Client: What surface of the target does this minibinder cover?

Consultant: It covers a patch of helix, strand and loop where prolines and leucines lie among polar and charged residues. The target is an Actinomycetota protein from the group of sortase and related acyltransferases, possibly a single domain of it.

Client: Here is the target sequence: MRIRPATPADAQAIADIYNHAVLNTTATFDTEPVDAKSRRTWLSKRGPEHPVVVAEEGGSVVGWAALSPWSDRCAYRSSVELSVYVAPDHLRRGIGRALAEHLLTLAPSLGVHAVLARICTENATSIALVERLGFELCGVQREVGRKFDRWLDVAVYEMIVS

And here is the 76-residue starting binder: SKSIREETREFLKKLAEASPEEQEQIAKQMLEELKQRMNLSEKQAKAFEEYMKYYFEWYRHYFHDDDHHHHHHHHH

How do they meet?

Consultant: The binder's third helix runs across target T105, L110, P48, P5 and P8. Its first helix reaches P48, E49 and G111, and its second touches S109. All structures and binding effects here are computed, not measured.

Client: The first trial swaps I to V at position 4, in the binder's first helix. What happens?

Consultant: Predicted binding is essentially unchanged. Binder I4 rests against target G111, and the smaller valine touches L110 as well. That extra contact brings no clear benefit, so the starting design remains the running best.

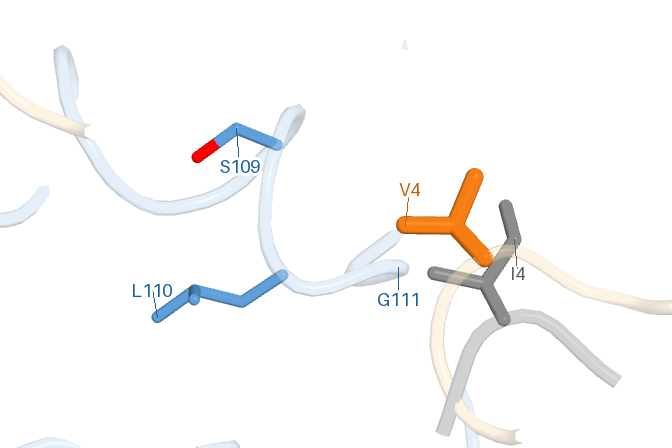
I to V at position 4, with the old side chain gray, the new one orange, and target S109, L110 and G111 blue. Only one of the repeated predictions is pictured each time, with dashes for its possible hydrogen bonds; the text follows the consensus of the predictions, so the two can differ.

Client: What about L to E at position 40 with F to V at position 48?

Consultant: The pair is expected to hurt. Binder L40, in a loop, leans on target S109, while F48, in the third helix, covers S109 and L110. The variant has no reliable placement, so I can only infer that losing hydrophobic bulk weakens this patch.

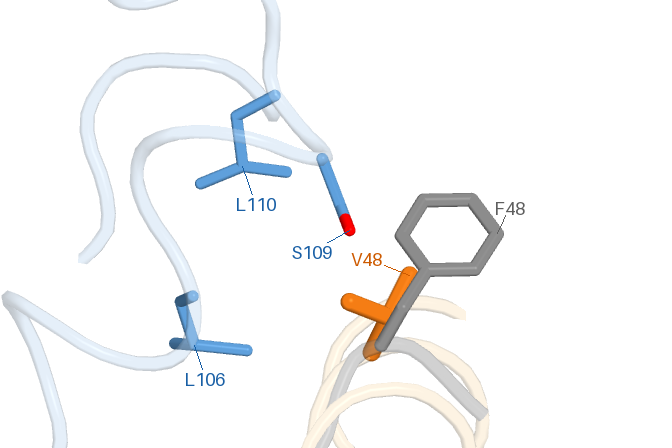
F to V at position 48, beside target L106, S109 and L110.

Client: Suppose we combine L to G at position 40, Q to K at position 44 and F to Y at position 48.

Consultant: That is predicted to impair binding severely. The original residues touch target T105, S109 and L110, and where their replacements sit is uncertain. Glycine loosens a loop, lysine adds charge and tyrosine brings a hydroxyl toward a leucine; any of these could contribute.

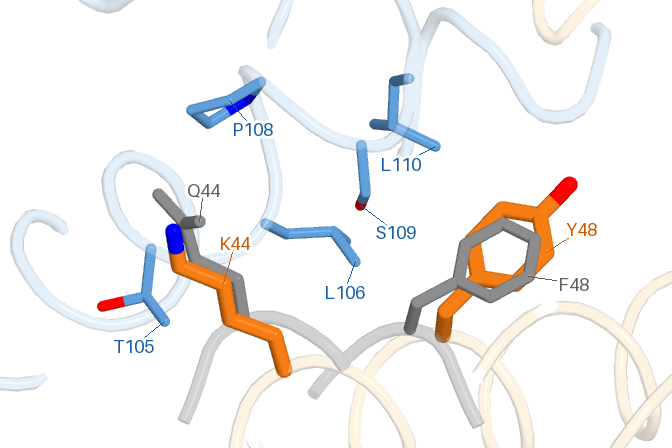
F to Y at position 48 and Q to K at position 44, near target T105, S109 and L110.

Client: And L to M at position 12, L to N at position 40 and F to T at position 48?

Consultant: This trial ranks lower. Binder L12 normally meets target P48, with L40 and F48 around S109, but the new contacts cannot be trusted. Every variant changing positions 40 and 48 together has fallen behind, which suggests nonpolar packing matters there without showing which position matters more.

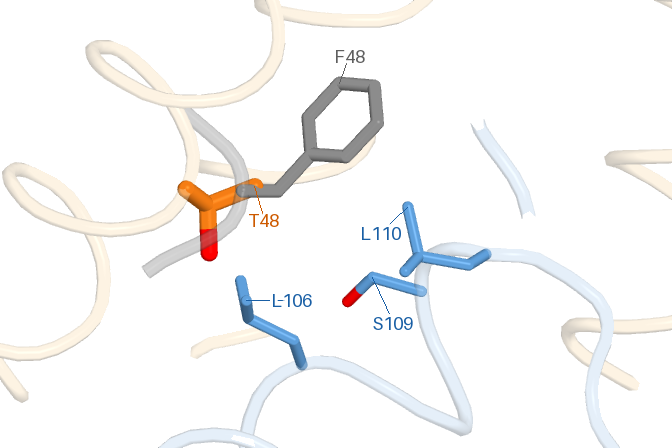
F to T at position 48, with target L106, S109 and L110.

Client: How do F to L at position 48, Y to V at position 51 and Y to K at position 54 fare?

Consultant: Together they are predicted to diminish binding. Binder Y51 nestles among target P5, P48, P51, L106 and L110 and hydrogen-bonds to the P48 backbone, while Y54 hydrogen-bonds to target R2. No dependable arrangement emerges, perhaps because the third helix loses so much aromatic surface.

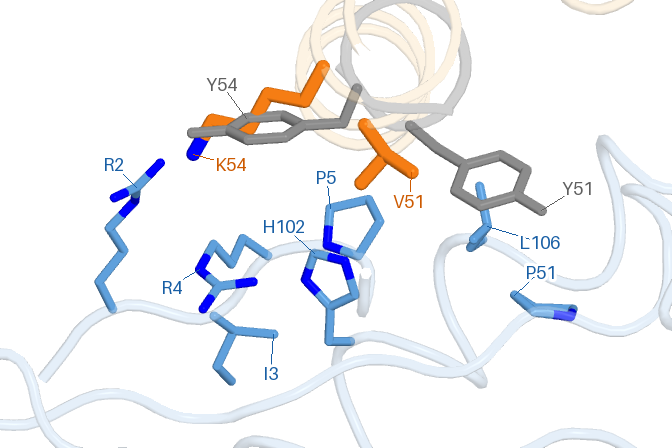
Y to V at position 51 and Y to K at position 54, overlaid on the earlier pose near target R2, P5 and L106.

Client: What comes of I to W at position 4 plus Y to S at position 51?

Consultant: They are expected to hurt. Serine is too short to fill the tyrosine's space, and tryptophan might crowd target G111, where isoleucine fits. Both explanations are inferences, since the binder's position is unresolved.

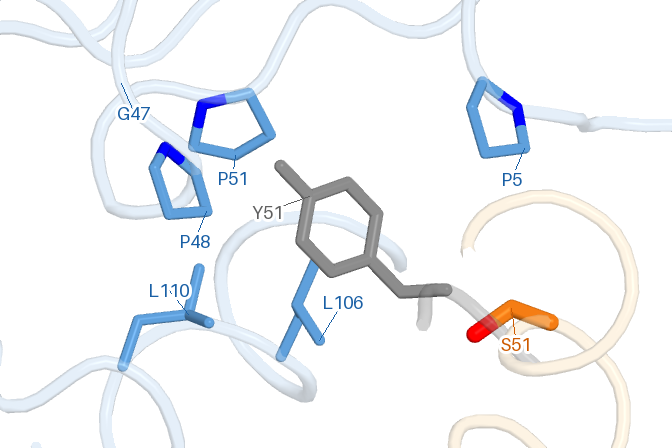
Y to S at position 51, overlaid on the earlier pose among target P5, P48, P51 and L110.

Client: Take I to V at position 4 with Y to F at position 51.

Consultant: That ranks below the running best, with no convincing fit. The valine was neutral alone, so suspicion falls on position 51. Phenylalanine keeps the ring but lacks the hydroxyl, suggesting that the hydrogen bond to the backbone of target P48 matters.

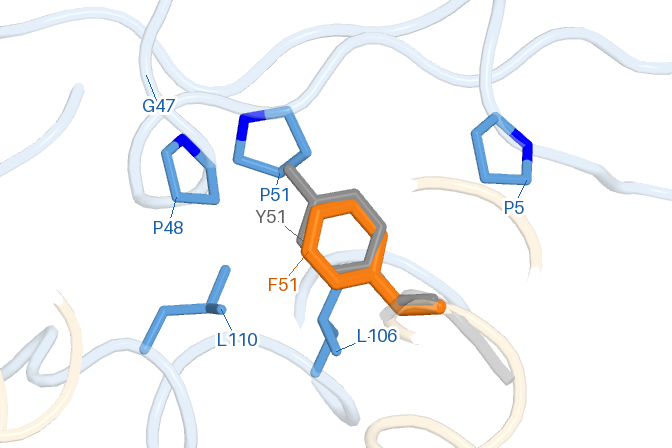
Y to F at position 51, surrounded by target P5, P48, P51, L106 and L110.

Client: And I to V at position 4 with Q to E at position 25?

Consultant: The ranking hardly moves. Binder V4 again reaches target L110 alongside G111. Position 25, in the second helix, has no lasting contact with the target as either residue, which may be why the added charge is tolerated.

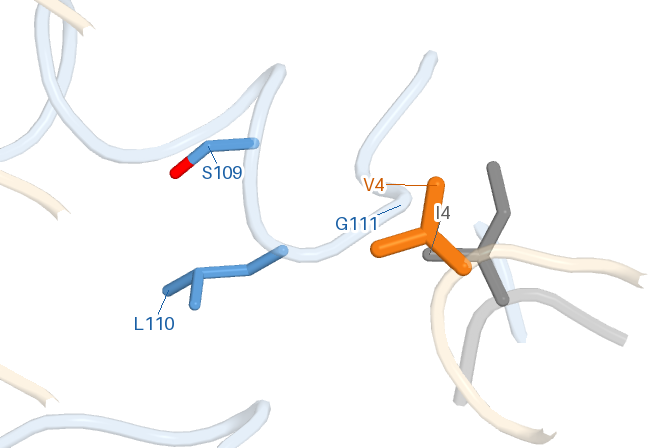
I to V at position 4, next to target S109, L110 and G111.

Client: What if Y to F at position 51 accompanies F to V at position 63?

Consultant: The combination is predicted to impair binding. Binder F63, in the loop after the third helix, originally touches target S44, and the variant cannot be placed with confidence. Its share is unclear, but the result again fits a need for the Y51 hydroxyl.

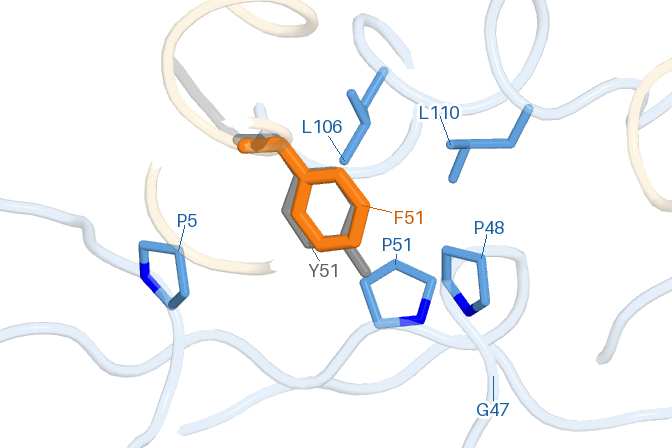
Y to F at position 51, facing target G47, P48 and P51.

Client: How does W to Y at position 58 do alone?

Consultant: It is predicted to improve binding and joins the running best. In the third helix, tryptophan covers target T7 and P8, whereas tyrosine keeps only T7, and the binder shifts. Binder Y55 gains target G47 and a hydrogen bond to the R46 backbone, and I4 reaches L110. Meanwhile, binder L12 leaves target P48 and F63 leaves S44. The smaller ring may let the helix settle more favorably.

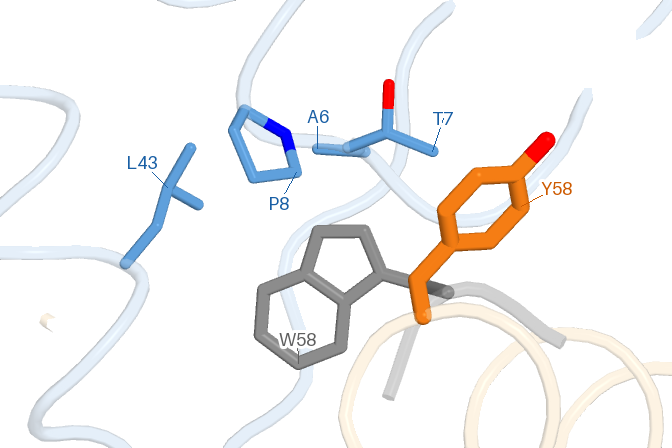
W to Y at position 58, beside target A6, T7, P8 and L43.

Client: On that new background, what does M to K at position 38 do?

Consultant: It leaves predicted binding about level and is not kept. In the shifted binder, this second-helix methionine only grazes target P108, while lysine lies against S109. Losses elsewhere may offset that: the hydrogen bonds from binder Y54 to target R2 and from Y55 to R46, and the contact of F63 with P48.

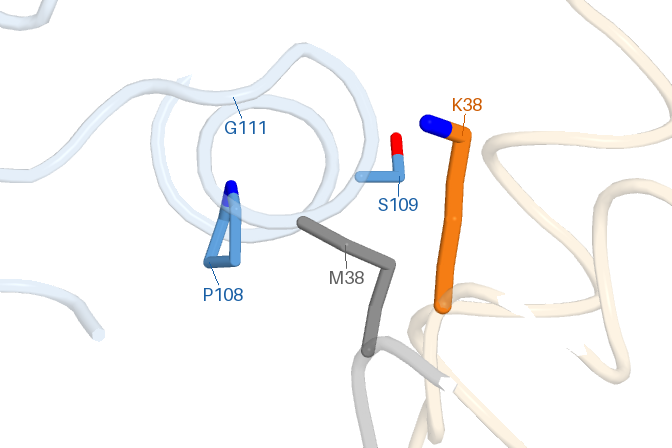
M to K at position 38, near target P108, S109 and G111.

Client: Consider F to L at position 11 with A to V at position 47.

Consultant: These are predicted to boost binding greatly, and both carry forward. Binder A47, in the third helix, scarcely reaches target T105 and L106; valine sits against both and adds H102. Binder R9 also gains target P48 and a salt bridge to E49, and L12 returns to P48. Valine plausibly fills a gap, though position 11, with no steady target contact before or after, could help by reseating the first helix.

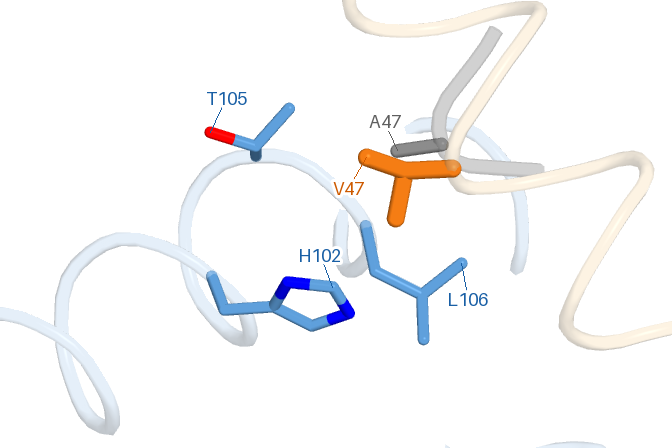
A to V at position 47, against target H102, T105 and L106.

Client: What of L to V at position 31, F to L at position 48 and Y to E at position 54?

Consultant: That trial ranks far lower. Binder position 31 stays off the interface, while position 48 loses target L110. Glutamate at 54 forms a salt bridge with target R2 but gives up the tyrosine's contacts with R4 and T7. The binder shifts, its E50 loses R2 and P5, and its Y59 loses a hydrogen bond to A6. The new salt bridge may merely displace an existing one.

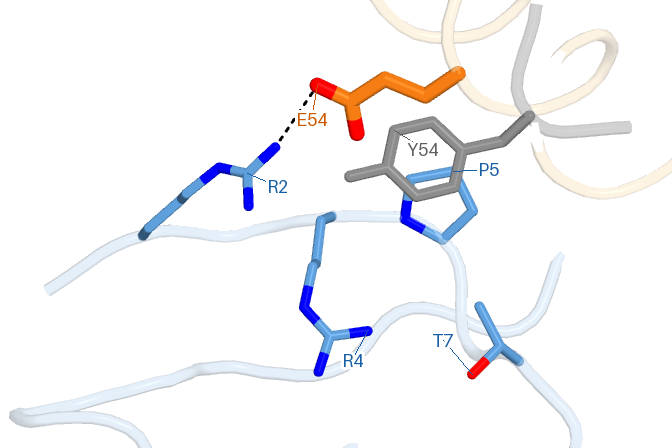
Y to E at position 54, with target R2, R4, P5 and T7.

Client: And E to W at position 50 by itself?

Consultant: It is expected to hurt badly. Binder E50, in the third helix, pairs with the positive charge of target R2 and rests on P5. With tryptophan, no trustworthy placement remains. The lost charge, the added bulk or both could be responsible.

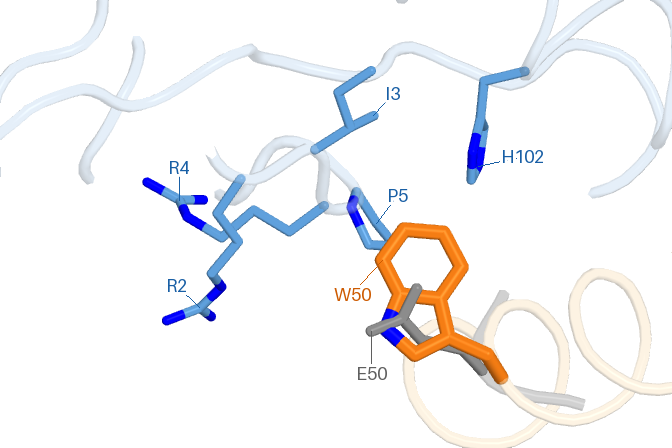
E to W at position 50, near target R2, P5 and H102.

Client: How about R to H at position 5 with Y to W at position 62?

Consultant: They are predicted to diminish binding sharply. Binder R5 forms a salt bridge with target E49, despite the like charge of R77 nearby. Histidine instead meets target G111, H113 and S162 as the binder moves, and binder R9 also loses E49. Position 62 trades the target loop from K45 to P48 for S44. Losing hold of that loop and E49 is a likely cause, though neither swap is isolated.

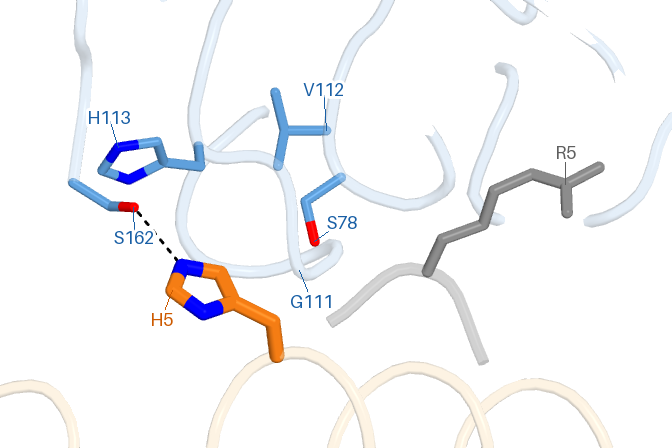
R to H at position 5, with the old binder overlaid on the new pose near target G111, H113 and S162.

Client: What follows from E to Y at position 50 and H to I at position 61?

Consultant: The design ranks much lower, and its geometry is uncertain. Binder H61 only brushes target S44, so the loss of E50's pairing with target R2 is the likelier explanation, consistent with the tryptophan trial there.

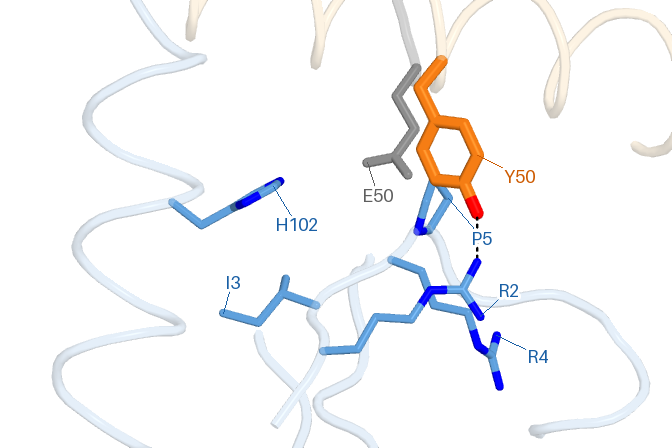
E to Y at position 50, beside target R2, P5 and H102.

Client: Suppose the swaps are E to Q at position 50, Y to Q at position 51 and Y to E at position 58.

Consultant: They are predicted to impair binding heavily. They remove the charge facing target R2, the ring amid the prolines and leucines, and the ring by T7 and P8. Without a credible structure, I cannot divide the damage among them.

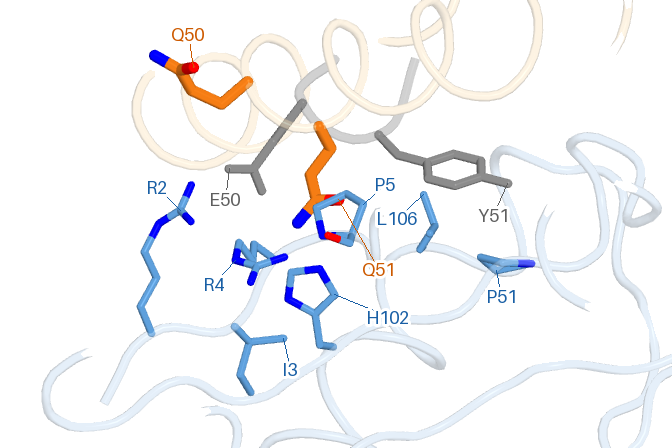
Y to Q at position 51 and E to Q at position 50, overlaid on the earlier pose near target R2, P5 and L106.

Client: And I to L at position 4 with Y to H at position 59?

Consultant: That pair is expected to hurt a great deal. Binder Y59, in the third helix, hydrogen-bonds to the backbone of target A6 and lies against P8, L43 and S44. Histidine merely skims L43, S44 and R46, probably lacking the reach. Leucine at 4 keeps target L110 but loses G111, so it may share the cost.

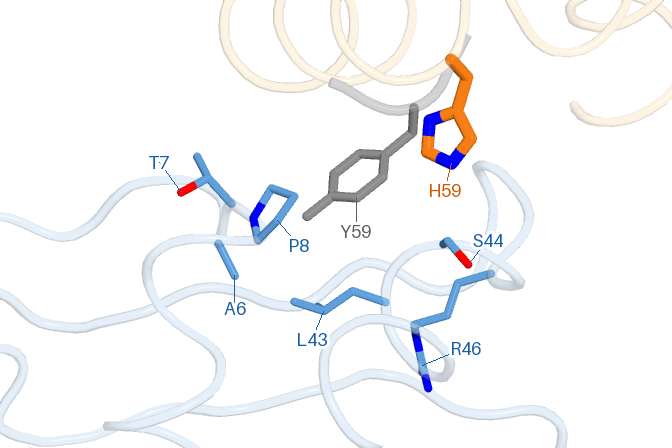
Y to H at position 59, among target A6, P8, L43 and S44.

Client: What about I to V at position 4, T to I at position 8 and H to F at position 72?

Consultant: This set is expected to help and becomes the running best. Binder T8, in the first helix, hardly meets target P48, whereas isoleucine spans P48 and L110. Binder V4 keeps L110 and G111, F72 in the tail just grazes target D72, and Y62 gains S44. Better nonpolar packing at position 8 is a plausible reason, but no trial separates it out.

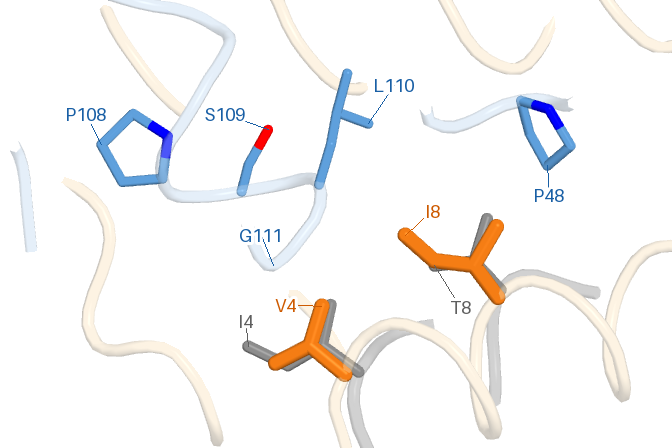
I to V at position 4 and T to I at position 8, near target P48, L110 and G111.

Client: Which design is best overall?

Consultant: That one, with this sequence: SKSVREEIRELLKKLAEASPEEQEQIAKQMLEELKQRMNLSEKQAKVFEEYMKYYFEYYRHYFHDDDHHHHFHHHH

It carries I to V at position 4, T to I at position 8, F to L at position 11, A to V at position 47, W to Y at position 58 and H to F at position 72. It ranks far higher than the start, and its interface is predicted with confidence.

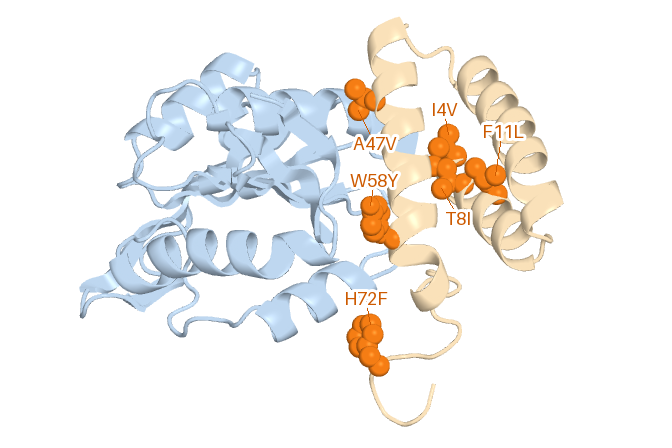
The whole final complex, with the target pale blue, the binder pale orange and side chains that differ from the start as orange spheres.

Client: So what does this target want from a binder?

Consultant: The predictions favor a tyrosine-rich helix whose rings cover prolines while also forming hydrogen bonds to the target's backbone: binder Y51 to P48, Y55 to R46 and Y59 to A6. At position 58, they prefer tyrosine to tryptophan. They also favor nonpolar side chains at binder positions 40, 47 and 48 along the target helix from H102 to L110, and at 4, 8 and 12 around target L110 and P48. Complementary charges complete the fit, with binder E50 facing target R2, and binder R5 and R9 facing E49.

They disfavor an aromatic residue in place of E50 and the loss of the Y51 hydroxyl. Shrinking F48, Y54 or Y59, or replacing R5, also looks risky, although that evidence comes only from combined swaps.